Mutations in a nanobody designed against a Mesorhizobium DUF982 domain-containing protein

Target, the DUF982 domain-containing protein: MTLVRPADGVSPGATRDGGAAMDEAWFSRPVPVANGISGEINNVLNANQAIDLLTKHWRGAGSQKHKTALRACRQAMNGGIAADLARDALIDAAREAHMLVE

Starting nanobody, numbered sequentially along the chain: QVQLQESGGGLVQAGGSLRLSCAASGNISGLLLAGWYRQAPGKEREFVAGIRGDTSILYADSVKGRFTISRDNAKNTVYLQMNSLKPEDTAVYYCAVSSGKPLYGPGYYTYWGQGTQVTVSS

Co-folded model of the target and the binder:
Amino acid sequence: MTLVRPADGVSPGATRDGGAAMDEAWFSRPVPVANGISGEINNVLNANQAIDLLTKHWRGAGSQKHKTALRACRQAMNGGIAADLARDALIDAAREAHMLVE
Amino acid sequence: QVQLQESGGGLVQAGGSLRLSCAASGNISGLLLAGWYRQAPGKEREFVAGIRGDTSILYADSVKGRFTISRDNAKNTVYLQMNSLKPEDTAVYYCAVSSGKPLYGPGYYTYWGQGTQVTVSS
């Protein structure tokens, strides 16, 4: 049985001397991203999903905004920055790539 | 294909309680992330609570201490117990489920329910 501690946003209180599996770095609001010609909309809920999108299916990979978003999302997963700062970087990259649903 | 059925919304007096349910059906294997979001009139949809598996839980600051998210994996159902309700909790509440990682291809899809109205009157 896993002990759960209250936590401010990062580790929702899985407790003990070790952390629970690192949280998903949940965004306060989803990021709506269109991928594919059909215009399917995927709501990105957290930095973990964002990393997967940024590494596997990104239009125009390698731009500065793309690199910044990937770095920010990885830092959010490690607790290095607030999840919503990574969200902002993802939005900027998605807008540049014409993947952001506004 | 995944279908989500939300239930448990309604009209309640301030200070009251409601329990929302979100039952998932279809090809739900690998959907480890579940959460509740809400949208009040004129506002953007916002995060309320999220759960990965049954141990990694996060709450928005505005609901912490009053709401409890839980999951029954045998029933493929996610719950939101809402206590000490306030008029500012009035919103359409949406269940979302998603994969944490793609298995064989793009697994970025988030599935949403149709929403259930929660109205808290003074």
């Amino acid at each position: 049985m896993t002990l759960v501690r209250p936590a401010d946003g990062v580790s929702p209180g899985a407790t003990r001397d070790g952390g629970a599996a690192m949280d998903e770095a949940w965004f306060s609001r989803p990021v709506p991203v269109a991928n594919g010609i059909s215009g399917e909309i995927n709501n990105v809920l957290n930095a973990n999903q964002a990393i997967d999108l940024l590494t596997k299916h990104w239009r125009g990979a390698g731009s500065q905004k793309h690199k910044t978003a990937l770095r920010a999302c990885r830092q959010a997963m490690n607790g290095g920055i607030a999840a919503d700062l990574a969200r902002d970087a993802l939005i900027d990259a998605a807008r540049e790539a014409h993947m952001l649903v506004e | 294909q995944v279908q989500l059925q939300e239930s448990g919304g309604g009209l309640v007096q301030a200070g009251g309680s409601l329990r929302l349910s979100c039952a998932a059906s279809g090809n739900i294997s690998g959907l480890l992330l579940a959460g509740w979001y809400r949208q009040a009139p004129g506002k953007e949809r916002e995060f309320v609570a999220g759960i990965r598996g049954d141990t990694s839980i996060l709450y928005a600051d505005s609901v912490k201490g009053r709401f409890t998210i839980s999951r029954d994996n045998a029933k493929n159902t996610v719950y939101l117990q809402m206590n000490s309700l306030k008029p500012e909790d009035t919103a359409v509440y949406y269940c979302a489920v998603s994969s944490g990682k793609p298995l064989y291809g793009p697994g970025y899809y988030t599935y949403w329910g149709q929403g259930t109205q929660v109205t808290v009157s003074s």

All structures and mutation effects described here are computed predictions, not measurements.

(1) The first mutant has isoleucine in place of Leu33 (CDR1) and asparagine in place of Arg52 (CDR2), a pair predicted to be deleterious. Neither it nor the starting nanobody is placed reliably on the target, so contacts cannot explain the difference. The starting sequence is retained.

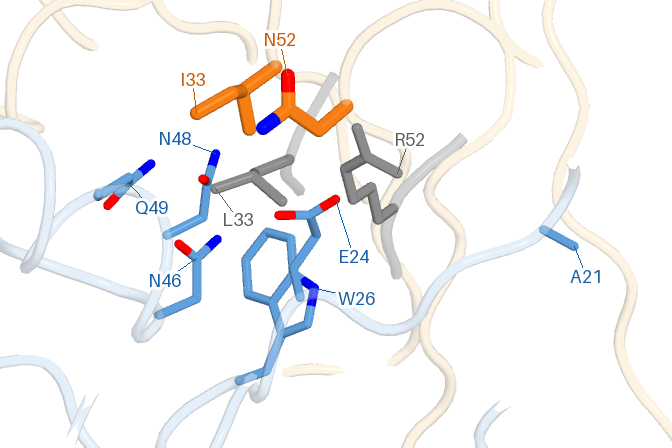
Isoleucine 33 and asparagine 52 with target Glu24, Trp26 and Gln49, with old side chains gray, new ones orange and target residues blue. These views use one predicted model apiece and draw its polar contacts as dashes; the description keeps to bonds found in a majority of the models.

(2) Alanine in place of Pro106 (CDR3) is predicted to be neutral. The alanine only grazes target Asn35 and His57, perhaps too lightly to anchor the loop, and is not kept.

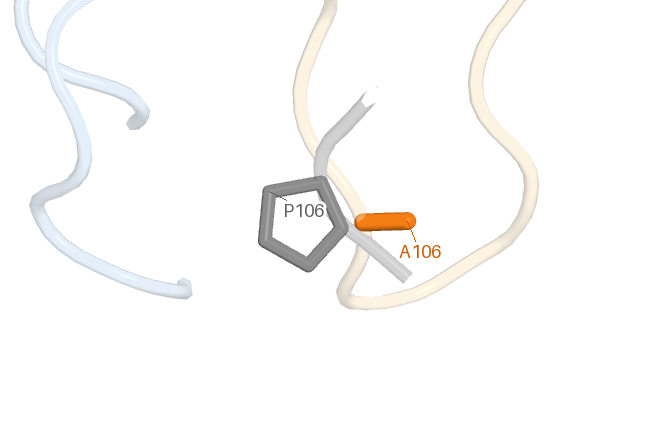
Alanine in place of Pro106, with the old binder overlaid on the new pose and no target residue near enough to draw.

(3) Isoleucine in place of Ser98 (CDR3) is computed to be strongly favorable. The previously uncertain complex now has a defined arrangement, with Ile98 resting against target Leu45 and the helix residue Gln49. A branched hydrocarbon side chain probably covers the leucine as a small, polar serine cannot. This becomes the best design so far.

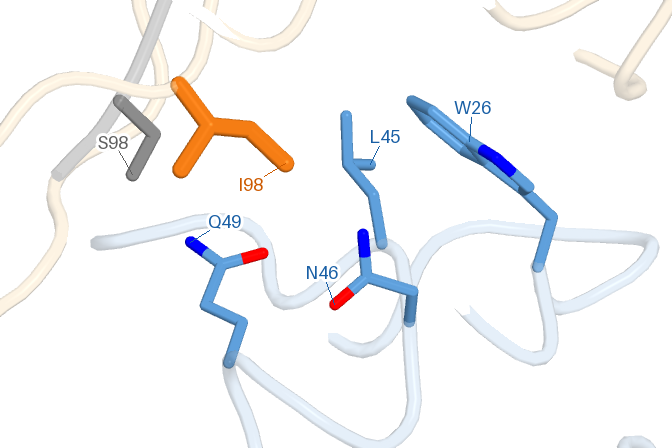
Isoleucine in place of Ser98, with target Trp26, Leu45 and Gln49.

(4) With phenylalanine in place of Ile98, the prediction is strongly unfavorable. The fit against target Leu45 and Gln49 gives way to an uncertain placement. Hydrophobicity alone seems insufficient, and the rigid ring may be too bulky. Ile98 stays.

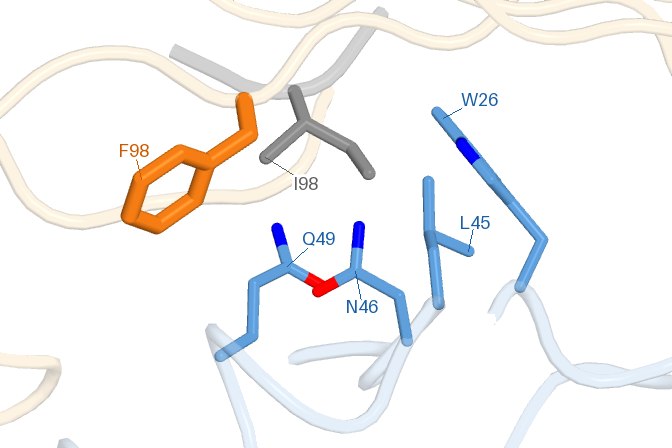
Phenylalanine in place of Ile98, with target Trp26, Leu45 and Gln49.

(5) Alanine in place of Gly35 (CDR1) and proline in place of Tyr109 (CDR3) are together predicted to be neutral. The added methyl group meets target Trp26, which glycine only brushed. Proline, however, loses the tyrosine's hydrogen bonds to target Glu40 and the Ile41 backbone, and binder Tyr37, Tyr108 and Thr110 also lose contacts. Gains and losses may cancel, and neither mutation is kept.

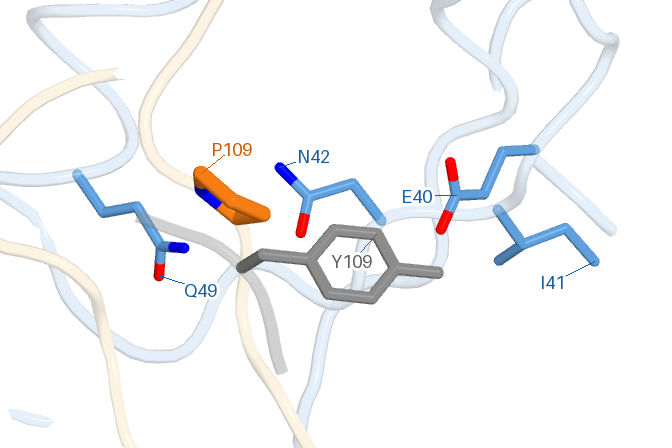
Proline in place of Tyr109, with target Glu40, Ile41 and Asn42.

(6) Histidine in place of Lys101 and serine in place of Thr110, both in CDR3, make little computed difference. The lysine's salt bridge to target Glu40 disappears. Serine keeps the backbone-mediated hydrogen bonds to the target strand at Asn42 and Asn43 but loses the one to Gln49. As the nanobody shifts, its Tyr109 releases the target Ile41 backbone while its Tyr104 hydrogen-bonds to Glu40, possibly compensating. The pair is set aside.

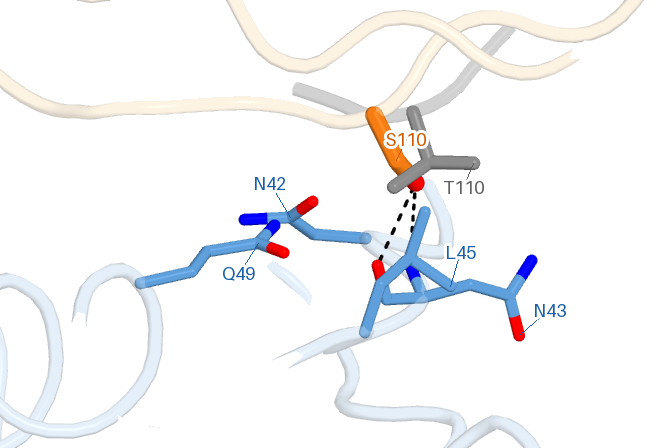
Serine in place of Thr110, with target Asn42, Asn43, Leu45 and Gln49.

(7) A mutant with tyrosine in place of Leu33 and threonine in place of Gly105 (CDR3) is predicted to be strongly deleterious. Leu33 lay against target Glu24, and Gly105 skimmed target His57, but the mutant has no dependable placement. Either larger side chain could crowd the interface, and both are dropped.

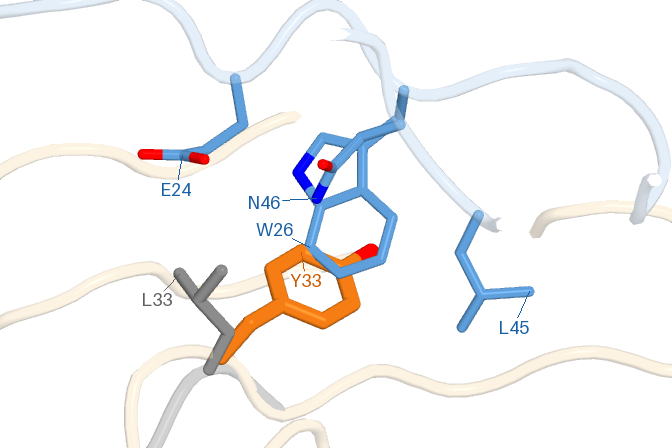
Tyrosine in place of Leu33, overlaid on the earlier pose, with target Glu24 and Trp26.

(8) Serines in place of Leu31 (CDR1) and Ile98 are computed to be very unfavorable. Position 31 makes no lasting contact in either form. Ser98 hydrogen-bonds to target Gln49 but leaves Leu45, and the nanobody moves, breaking the backbone hydrogen bonds from its Tyr108 to target Asn42, Gln49 and Asp52. Given mutant 3, loss of the isoleucine is the likelier cause. Neither serine is retained.

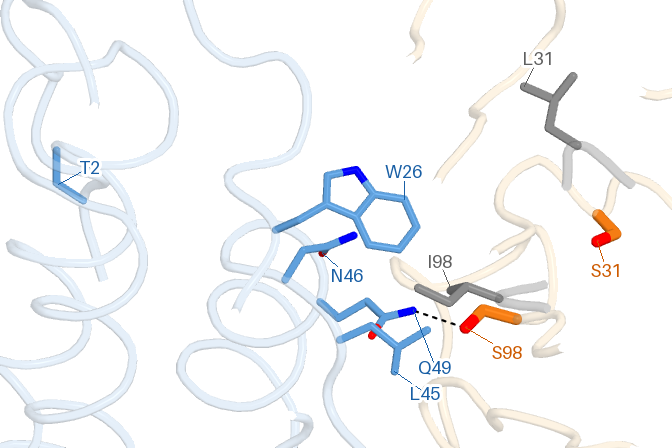
Serines in place of Leu31 and Ile98, with target Trp26, Leu45 and Gln49.

(9) For threonine in place of Arg52 with tyrosine in place of Thr110, the predicted effect is strongly deleterious. Arg52 formed a salt bridge with target Glu24, and Thr110 fitted against target Asn43 and Leu45. The mutant's position is unresolved, which could reflect the lost charge, the added bulk or both. It is discarded.

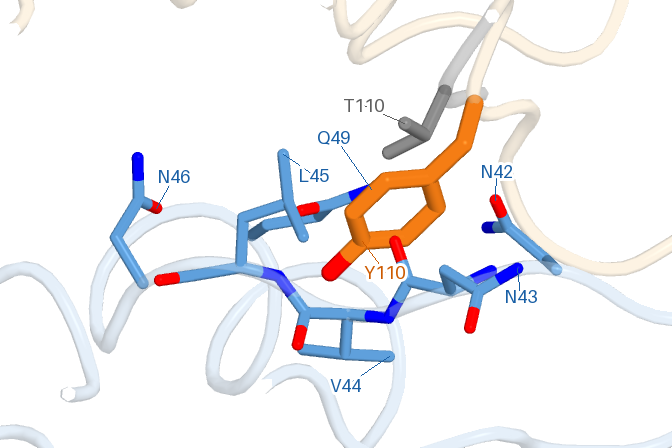
Tyrosine in place of Thr110, overlaid on the earlier pose, with target Asn42, Asn43, Leu45 and Gln49.

(10) Glutamate in place of Gly53 (CDR2) is computed to be unfavorable and is not adopted. Neither residue touches the target consistently, so contacts offer no explanation. The loop may need glycine's flexibility, or the new charge may be repelled by the acidic target segment around Glu24.

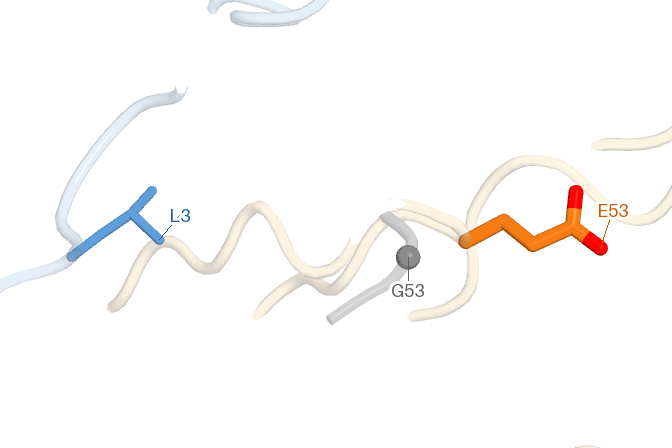
Glutamate in place of Gly53, with target Leu3.

(11) Isoleucine in place of Arg52, combined with glycine in place of Lys101, is predicted to be highly deleterious. The salt bridges to target Glu24 and Glu40 are both removed, and no reliable complex emerges. Since mutant 6 tolerates losing Lys101, the arginine may matter more, although glycine could also loosen CDR3. Both original residues stay.

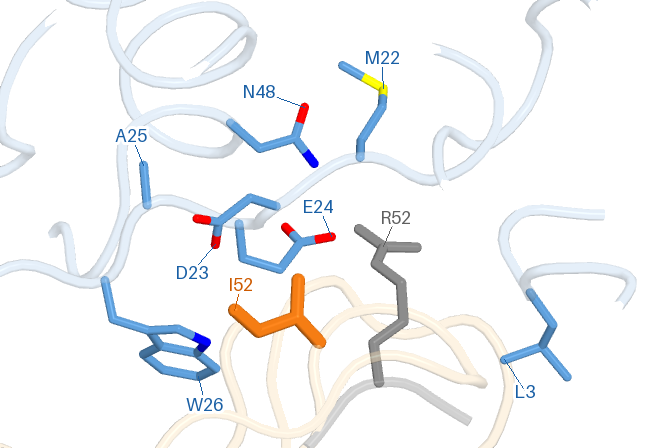
Isoleucine in place of Arg52, overlaid on the earlier pose, with target Asp23, Glu24 and Trp26.

(12) Asparagine in place of Ser56 (CDR2) and alanine in place of Pro106 are jointly predicted to be beneficial. In a shifted arrangement, asparagine extends serine's glancing contact with target Met22 to Asp23 and Glu24. Alanine trades proline's closer fit against target Asn35 for light contacts with Asn35, Asp52 and His57. These faint contacts do not clearly explain the gain, and the alanine was tested alone only before Ile98 was present. This is now the best design so far.

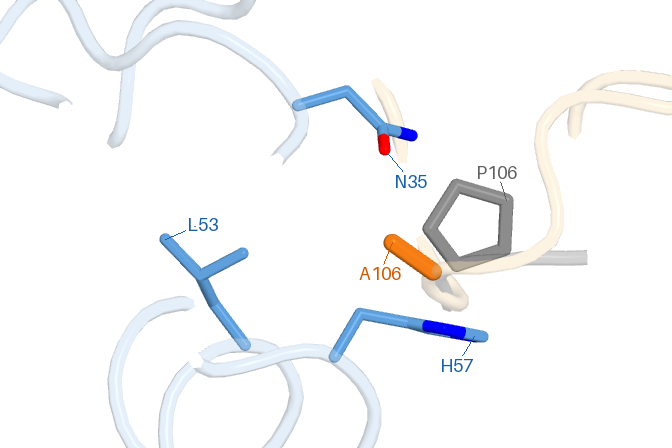
Alanine in place of Pro106, with target Asn35, Leu53 and His57.

(13) Phenylalanine in place of Lys101 with histidine in place of Thr110 is computed to be strongly unfavorable. The complex becomes uncertain, with neither the salt bridge to target Glu40 nor the threonine's hydrogen bonds assured. As in mutant 9, a ring at position 110 may not fit beside the target strand, though neither mutant isolates it. The pair is rejected.

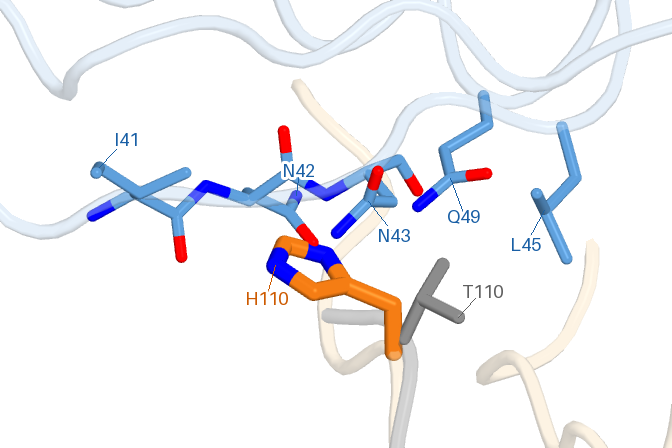
Histidine in place of Thr110, overlaid on the earlier pose, with target Asn42, Asn43 and Leu45.

(14) On its own, serine in place of Thr110 is predicted to be deleterious. The nanobody shifts, and serine gains a hydrogen bond to target Asn42 but loses the one to Gln49 and the close fit against Asn43. Threonine's methyl group probably helps seat the residue. The neutral result of mutant 6 arose in a different sequence context. Thr110 is retained.

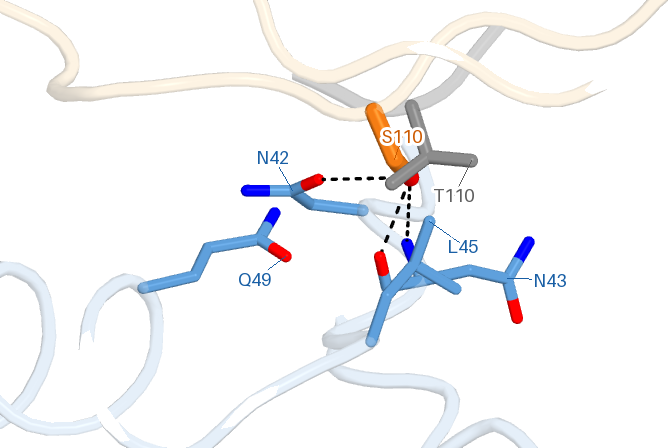
Serine in place of Thr110, with target Asn42, Asn43, Leu45 and Gln49.

(15) The mutant with alanine in place of Leu33 and histidine in place of Tyr108 (CDR3) is computed to be strongly favorable. Alanine gives up target Glu24 but stays against Trp26. Histidine preserves the backbone hydrogen bonds to target Asn42, Gln49 and Asp52 and adds close contact with Asp52. The smaller side chains may let the repositioned nanobody settle better, though their contributions cannot be separated. Both enter the best design so far.

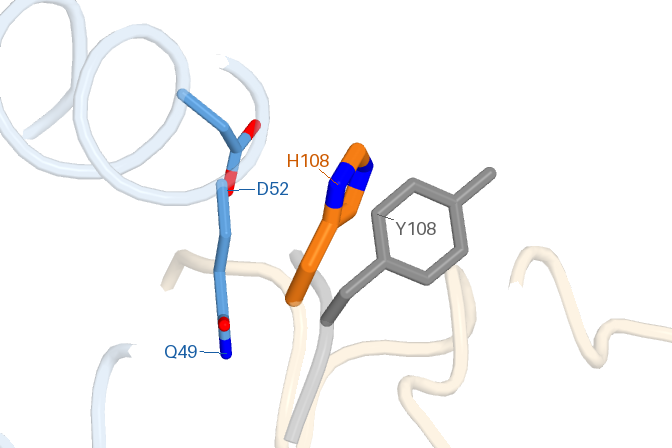
Histidine in place of Tyr108, with target Gln49 and Asp52.

(16) Tryptophan in place of Ala96, at the base of CDR3, is predicted to be strongly deleterious. Alanine only just reached target Leu45, and with tryptophan no placement is trustworthy. There is probably too little room for an indole ring, and Ala96 stays.

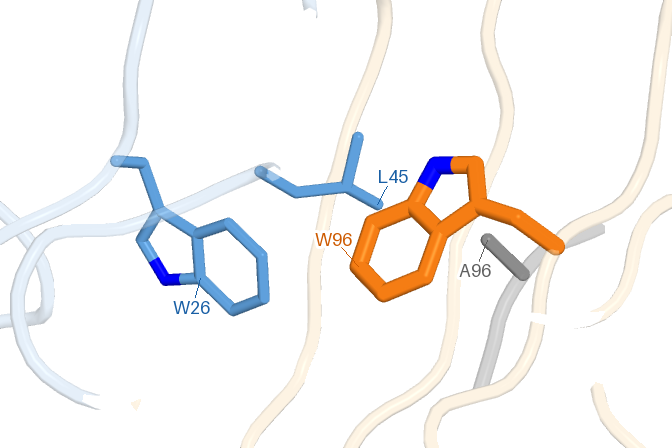
Tryptophan in place of Ala96, with target Trp26 and Leu45.

The best design overall is mutant 15, which carries Ala33, Asn56, Ile98, Ala106 and His108. It is predicted to be far more favorable than the start, with a well-defined interface.

Final nanobody: QVQLQESGGGLVQAGGSLRLSCAASGNISGLLAAGWYRQAPGKEREFVAGIRGDTNILYADSVKGRFTISRDNAKNTVYLQMNSLKPEDTAVYYCAVISGKPLYGAGHYTYWGQGTQVTVSS

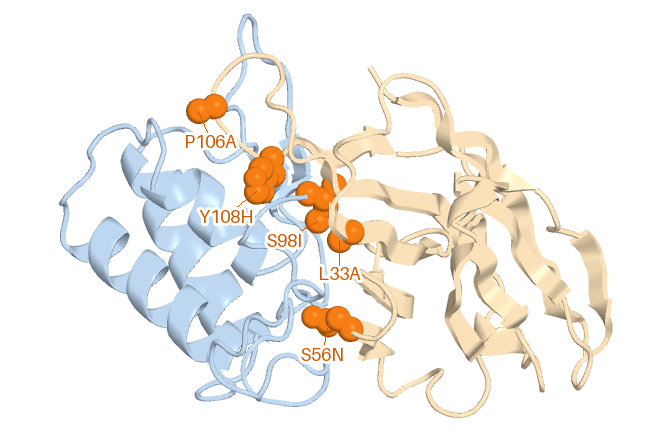
The final complex, with the target pale blue, the binder pale orange and side chains that differ from the start as orange spheres.

The predictions favor a binder that covers target Trp26 and Leu45 with well-fitted nonpolar surfaces. Ile98 reaches both and gives the clearest single gain. Binder Ala33, Phe47 and Leu58 also meet Trp26, Trp112 meets Leu45, and Tyr37 spans the two. Binder residues 108 to 110 supply hydrogen bonds, largely backbone-mediated, to target Ile41, Asn42, Asn43, Gln49 and Asp52, with threonine preferred at 110 and histidine at 108 favored alongside Ala33. Binder Arg52 and framework Glu44 pair with the opposite charges of target Glu24 and Arg29, although neither was tested alone.

The predictions disfavor serine or phenylalanine at binder position 98, tryptophan at 96 and glutamate at 53. On the weaker evidence of paired mutations, they also argue against aromatic rings at 33 or 110 and against replacing Arg52.